Side-chain changes in a minibinder against RidA

The site on the enamine deaminase RidA posed a problem of mixed chemistry. A helix presented exposed hydrophobic side chains among charged ones, and the neighbouring loops offered aspartates, arginines and open backbone. A binder had to cover the greasy surface while accommodating the polar groups around it. All structures and outcomes described here were predicted computationally, and none was tested by experiment.

Target sequence: MSVELLNPDGIFKPDSYFQVGVGTGSRVVFLSGQVAQDQDGNLVGKGDLAAQAEQVYLNVAAALKGAGATFSDVVKLTVYVTDWAPEKMEQLIAGAMRAAGKLGFDPRRAITLIGVASLSSPDLLIEVEAVAIVS

Starting sequence of the 80-residue minibinder: NNADRVAKELMNALLQIIFGFFSALEKGEDKAKSIKEAQEKANGFLKEVEKRAGEITPKQKQSLENLANDFLSIAKDLEQ

Computed backbone of the complex, before any changes:
């Protein structure tokens, strides 16, 4: 099932994400926010936003798989980055791109990006939650 | 300022190269052809960054080059 991704007339048309995701299906999948930990709960990429973003996107993909979904079923991503500043965009994109290269997906979706003071522990730099729709 | 405007223009061009490539892979387009085209575009982008180096700050230039080179590394790994 493909999500319809749109940049409607009347609002800004971005190059790296979409304003709207439209999913059709009978099952809505909500992920807990994913953080940069491996399957044993160990931190991945201490001090390295790109490495943490990569691991987070890999964790999102794994969580989706557990629900019978893939990244193409995602209608919405919400990205939380500690102490956000615009110059961190490079590292965020690098991490997403590395995960996309490993799994073969287009990471562009409807996205909210929010800077936060901290996450559930001080070494975590990024958290991503997703909503998907499947048949 | 002018440097920020030029750096944003260059970043947008690079993101179109990167995401166009991943879109092609997701749609099942010819992988080898898609990799080769993406590598050519990214290398051309790096040459454009050098041509316009005087229009952006050293930090902006390094950021663009880091991302482009990370992408080229990914594309090379996918050849194998």
């Amino acid at each position: 099932m493909s999500v319809e991704l749109l940049n409607p007339d009347g609002i800004f048309k971005p190059d790296s994400y979409f304003q709207v995701g439209v999913g059709t299906g009978s099952r809505v999948v909500f992920l807990s926010g994913q953080v940069a930990q491996d399957q044993d709960g160990n931190l991945v990429g201490k001090g390295d936003l790109a490495a943490q973003a990569e691991q987070v996107y890999l964790n999102v993909a794994a969580a989706l798989k557990g629900a019978g979904a893939t990244f193409s079923d995602v209608v919405k991503l919400t990205v939380y980055v500690t102490d956000w500043a615009p110059e961190k965009m490079e590292q965020l994109i690098a991490g997403a791109m590395r995960a996309a290269g490993k799994l073969g997906f287009d990471p562009r979706r409807a996205i909210t990006l929010i800077g936060v003071a901290s996450l559930s522990s001080p070494d975590l730099l990024i958290e991503v939650e997703a909503v998907a729709i499947v048949s | 300022n002018n440097a920020d405007r030029v750096a944003k223009e260059l970043m947008n061009a690079l993101l179109q190269i990167i995401f166009g490539f991943f879109s092609a892979l997701e749609k099942g387009e010819d992988k080898a052809k898609s990799i080769k085209e993406a590598q050519e575009k990214a290398n051309g982008f790096l040459k454009e960054v050098e041509k316009r180096a005087g229009e952006i700050t050293p930090k902006q230039k390094q950021s663009l080059e880091n991302l482009a080179n990370d992408f080229l590394s990914i594309a090379k790994d996918l050849e194998q």

The starting binder met the site with its first and third helices. Its I18, F22, L67, D70, F71 and I74 gathered around target M97, while N12, F19 and E26 reached the target's loops. Each design was compared with the parent sequence, meaning the best one up to that point.

I74F, in the third helix, lowered predicted affinity. The isoleucine had rested against target M97 and R98, and phenylalanine kept both while extending to G101. Binder L67, however, lost contact with M97. The larger ring may have crowded the packing around the methionine, and isoleucine was retained.

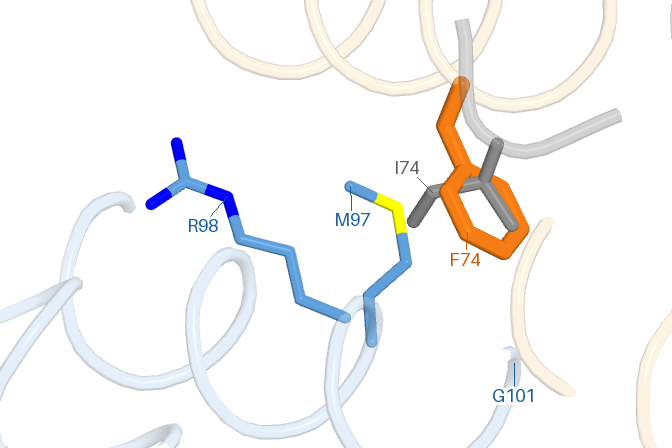
I74F is shown beside target M97, R98 and G101, with the old side chain in gray, the new one in orange and target residues in blue. In every panel, a dashed line is a polar contact in that particular model; the description keeps to bonds found in a majority of the models.

L15W, in the first helix, left predicted binding about the same. Leucine had touched target I93, and tryptophan spanned I93, D15 and S16. Meanwhile binder L67 came away from target I93 and A94, and binder D70 lost its salt bridge to target R98. The gains and losses plausibly cancelled, and the change was not kept.

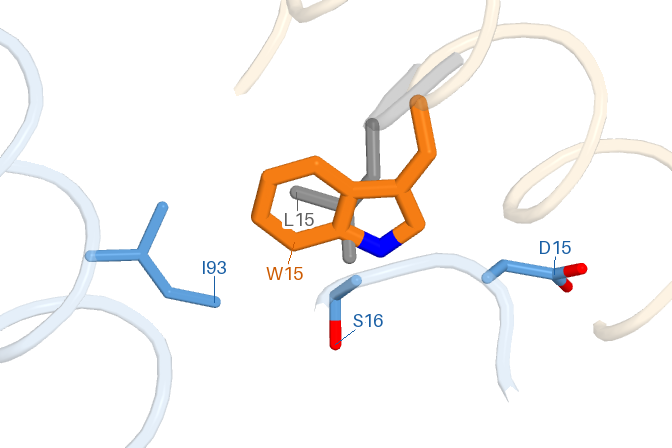
L15W is shown with target D15, S16 and I93.

F19L gave a poorer predicted binder. From this first-helix position, leucine reached the same target loop residues as phenylalanine, namely S16, P107 and R108, so the contacts alone did not explain the result. A flat aromatic ring may have covered the proline and the arginine side chain more fully than a smaller, branched group could.

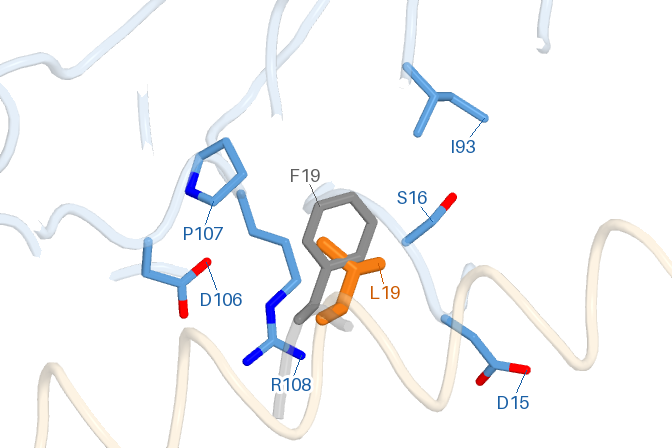
F19L is shown among target S16, P107, R108 and their neighbours.

D70E, in the third helix, came out ahead in the prediction. Aspartate had lain against target M97 and formed a salt bridge with R98. Glutamate did both and also packed along R98, suggesting that its extra methylene gave a more comfortable reach. Contacts shifted elsewhere too: among them, binder F19 gained a backbone hydrogen bond with target R108, and binder L67 left M97. The parent sequence now carried E70.

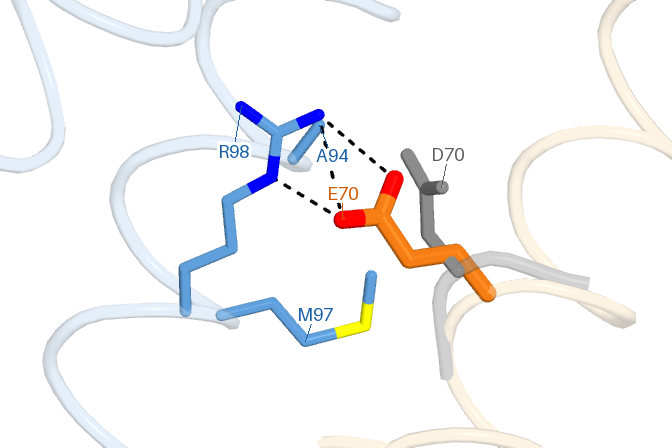
D70E is shown next to target A94, M97 and R98.

With F22Y, in the first helix, predicted affinity fell. Tyrosine preserved the ring's contacts with target M97, A100 and G101 and added a hydrogen bond to the M97 backbone. No lost contact accounted for the decline. A hydroxyl must shed water to enter a snug interface, and the new bond may not have repaid that cost.

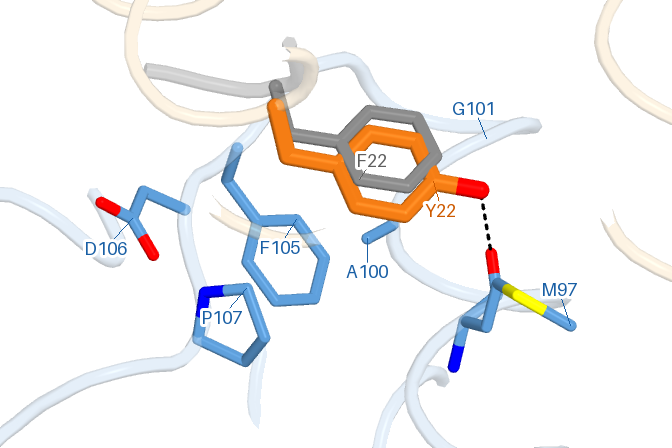
F22Y is shown against target M97, A100, G101 and the adjoining loop.

S23Q made no appreciable difference to the prediction. Serine and glutamine both leaned on target D106 from the first helix, and the only addition was a contact between binder E26 and target F105. The longer amide appeared to find little that serine had missed, so S23 stayed.

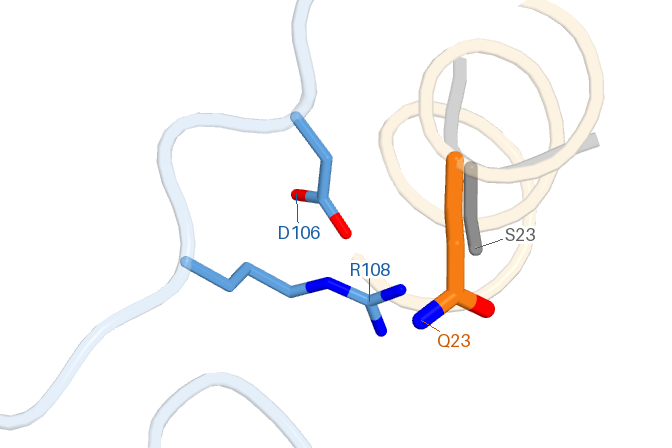
S23Q is shown near target D106 and R108.

S63Y, in the third helix, was expected to hurt binding. Serine had hydrogen-bonded to target E90, whereas tyrosine merely lay against it, and binder N66 lost its own hydrogen bond to E90 as well. A bulky ring probably suited this carboxylate less than a small, well-placed donor did.

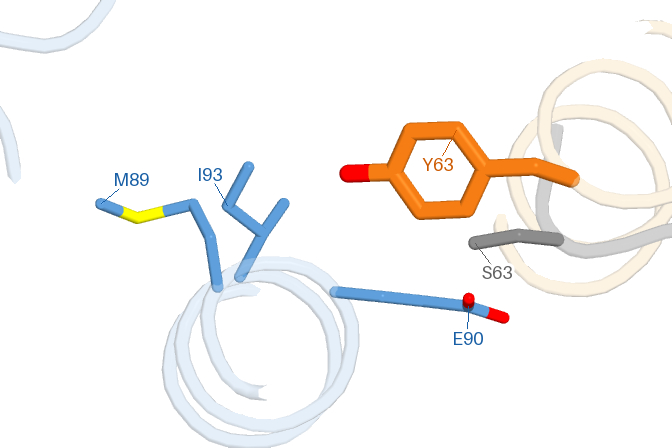
S63Y is shown with target M89, E90 and I93.

E26K came out behind in the prediction. The first-helix glutamate had hydrogen-bonded to the backbone of target D106, while lysine only grazed target S72 and G104. A positive charge might seem attractive near an aspartate, but lysine cannot accept a hydrogen bond from a backbone amide. Losing that attachment was the likely cost.

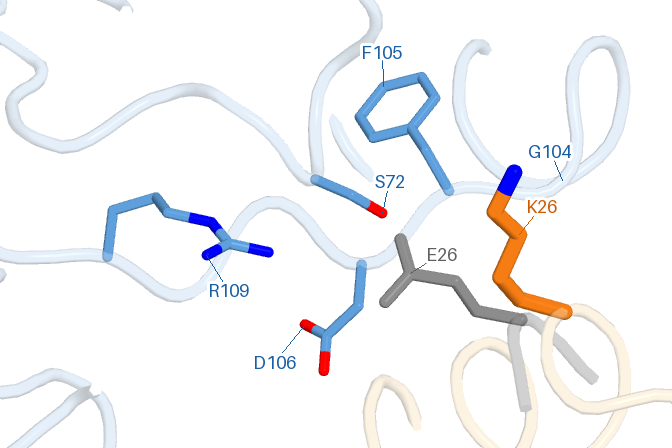
E26K is shown alongside target S72, G104, D106 and R109.

Predicted affinity dropped with F19I. In the parent sequence, phenylalanine contacted target I93, P107 and R108 and made a backbone hydrogen bond with R108. Isoleucine touched S16 and R108 without that bond, and binder N12 parted from target D15. Although binder S23 gained a hydrogen bond to target D106, an aliphatic side chain again seemed an incomplete substitute for the ring.

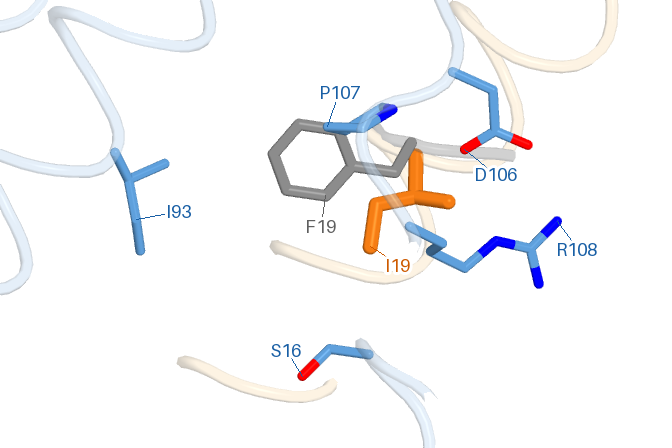
F19I is shown with target S16, I93, P107 and R108.

S63F was a poorer predicted binder than the parent sequence. Phenylalanine replaced the serine's hydrogen bond to target E90 with simple packing, and binder F19 lost its backbone bond with target R108. This time binder N66 kept its bond to E90, which pointed to the missing serine hydroxyl, or the added bulk, as the problem common to both aromatic replacements.

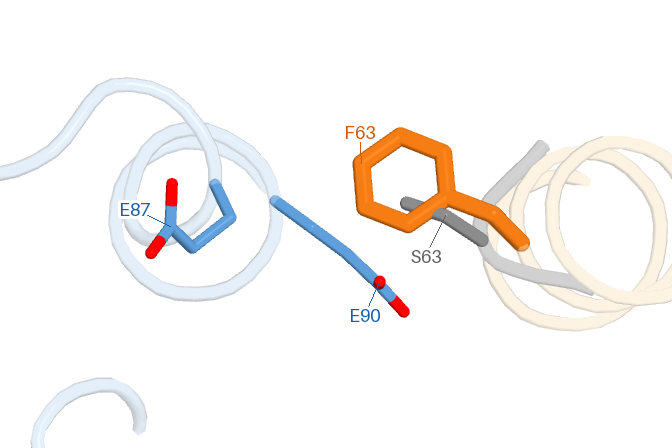
S63F is shown beside target E87 and E90.

F19Q caused a large fall in predicted affinity. Glutamine hydrogen-bonded to the backbone of target S16 and stayed against R108, but it gave up the ring's contacts with I93 and P107. Binder E26 also lost its bond to the target D106 backbone, and binder N12 left target D15. A polar side chain here apparently sacrificed hydrophobic cover and loosened the first helix's other loop contacts.

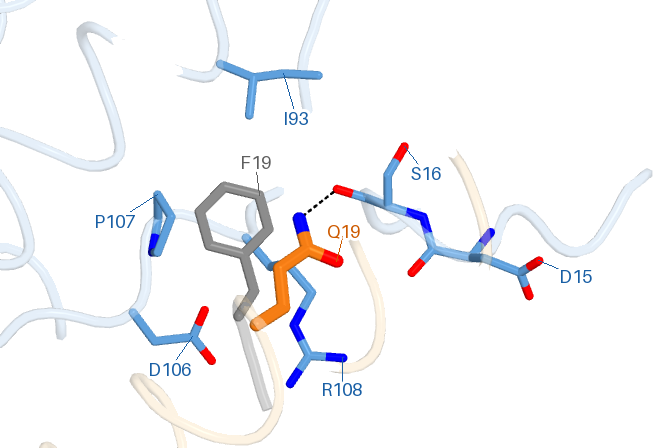
F19Q is shown among target D15, S16, I93, D106, P107 and R108.

N12S, in the first helix, raised predicted affinity. Asparagine had simply touched target D15, whereas serine formed a hydrogen bond with it. Binder L15 moved from target S16 to D15, F19 gained target S16 and F22 gained target P107, while binder Q16 and S23 lost their loop contacts. The short donor may have let the helix settle more favourably against the loops. S12 joined E70 in the parent sequence.

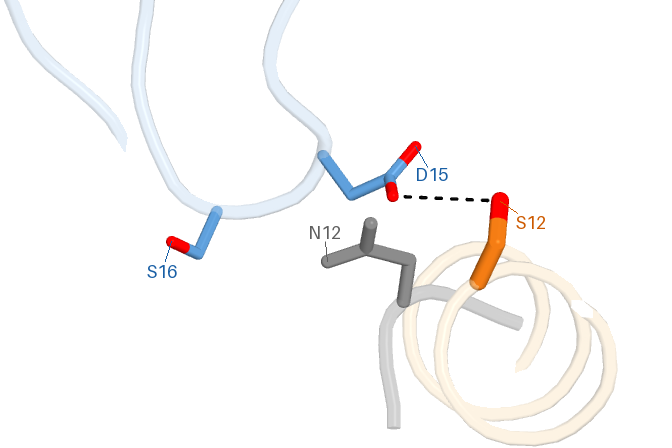
N12S is shown next to target D15 and S16.

F71L, in the third helix, was expected to help binding. Phenylalanine had pressed against target M97, which leucine only brushed. Binder L67 also left M97, but it and N66 gained packing against target E90. Removing bulk may have allowed the third helix to sit closer to E90, a benefit arising away from the changed side chain. L71 was carried forward.

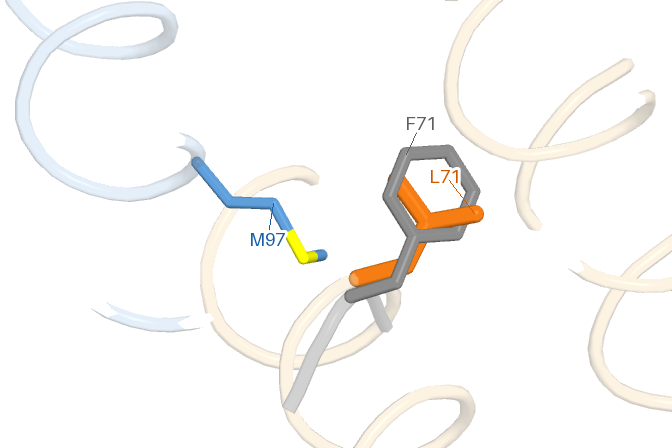
F71L is shown facing target M97.

L67V finished behind the new parent sequence in the prediction. From the third helix, leucine had covered target E90, I93 and A94, whereas valine made only glancing contact with E90 and M97. Binder L71 moved onto M97 without making up the difference. Valine was probably too short to fill the space along the target helix.

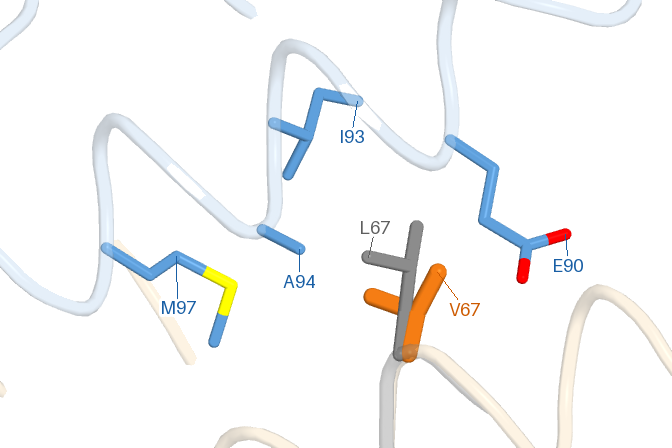
L67V is shown against target E90, I93, A94 and M97.

F19E produced a far poorer predicted binder. Glutamate formed a salt bridge with target R108 but abandoned the phenylalanine's contacts with S16 and P107, and binder E26 lost a salt bridge to target R109. Together with the glutamine result, this suggested that nonpolar coverage mattered more at this position than pairing with the nearby charge.

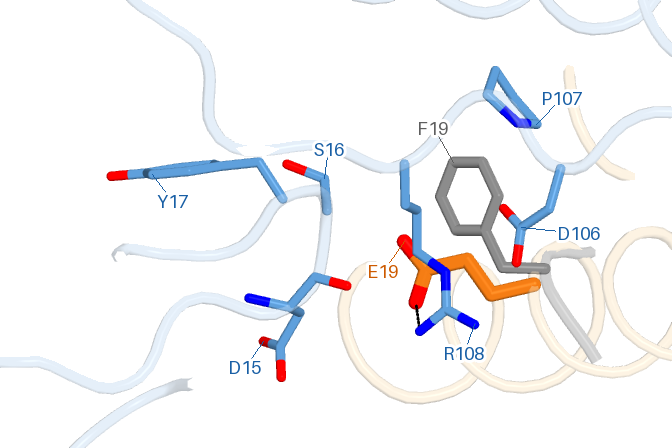
F19E is shown with target S16, P107, R108 and surrounding residues.

Predicted affinity declined with L15E. Leucine had rested on target D15, and glutamate touched both D15 and S16 but brought its negative charge close to the aspartate. Binder E26 also ended up near the like charge of target D106. Repulsion was the likely explanation, and leucine was kept.

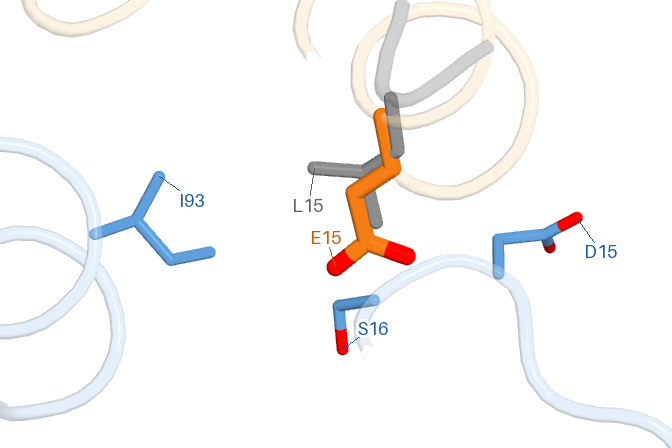
L15E is shown near target D15, S16 and I93.

The best design overall carried N12S + D70E + F71L. It was a far better predicted binder than the starting sequence, and its interface was modelled with confidence.

Final sequence: NNADRVAKELMSALLQIIFGFFSALEKGEDKAKSIKEAQEKANGFLKEVEKRAGEITPKQKQSLENLANELLSIAKDLEQ

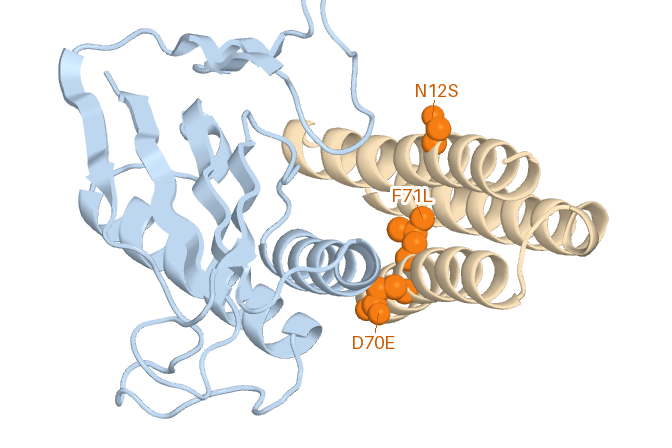
The final complex is shown with the target in pale blue, the binder in pale orange and the side chains changed by N12S + D70E + F71L as orange spheres.

Across the series, the predictions favoured a hydrophobic centre with closely fitted side chains. Binder I18, F22 and I74 covered target M97, L67 lay along target E90, I93 and A94, and F19 covered target S16, P107 and R108. Phenylalanine was preferred over every alternative tried at position 19, where aliphatic replacements hurt predicted binding and polar or charged ones hurt it greatly. Position 22 did better without a hydroxyl, and position 67 with the reach of leucine. More bulk was not generally rewarded: leucine at 71 and isoleucine at 74 both outranked phenylalanine, and tryptophan at 15 brought no net gain.

Around that centre, the predictions favoured polar groups matched in length to their partners. These were serines at binder positions 12 and 63 for target D15 and E90, with N66 also bonding to E90, glutamate at 70 for target R98, and glutamate at 26 for the target D106 backbone and R109. They argued against aromatic rings at 63, lysine at 26 and an acid at 15 beside target D15, and against trading the hydrophobic cover at 19 for a new hydrogen bond or salt bridge.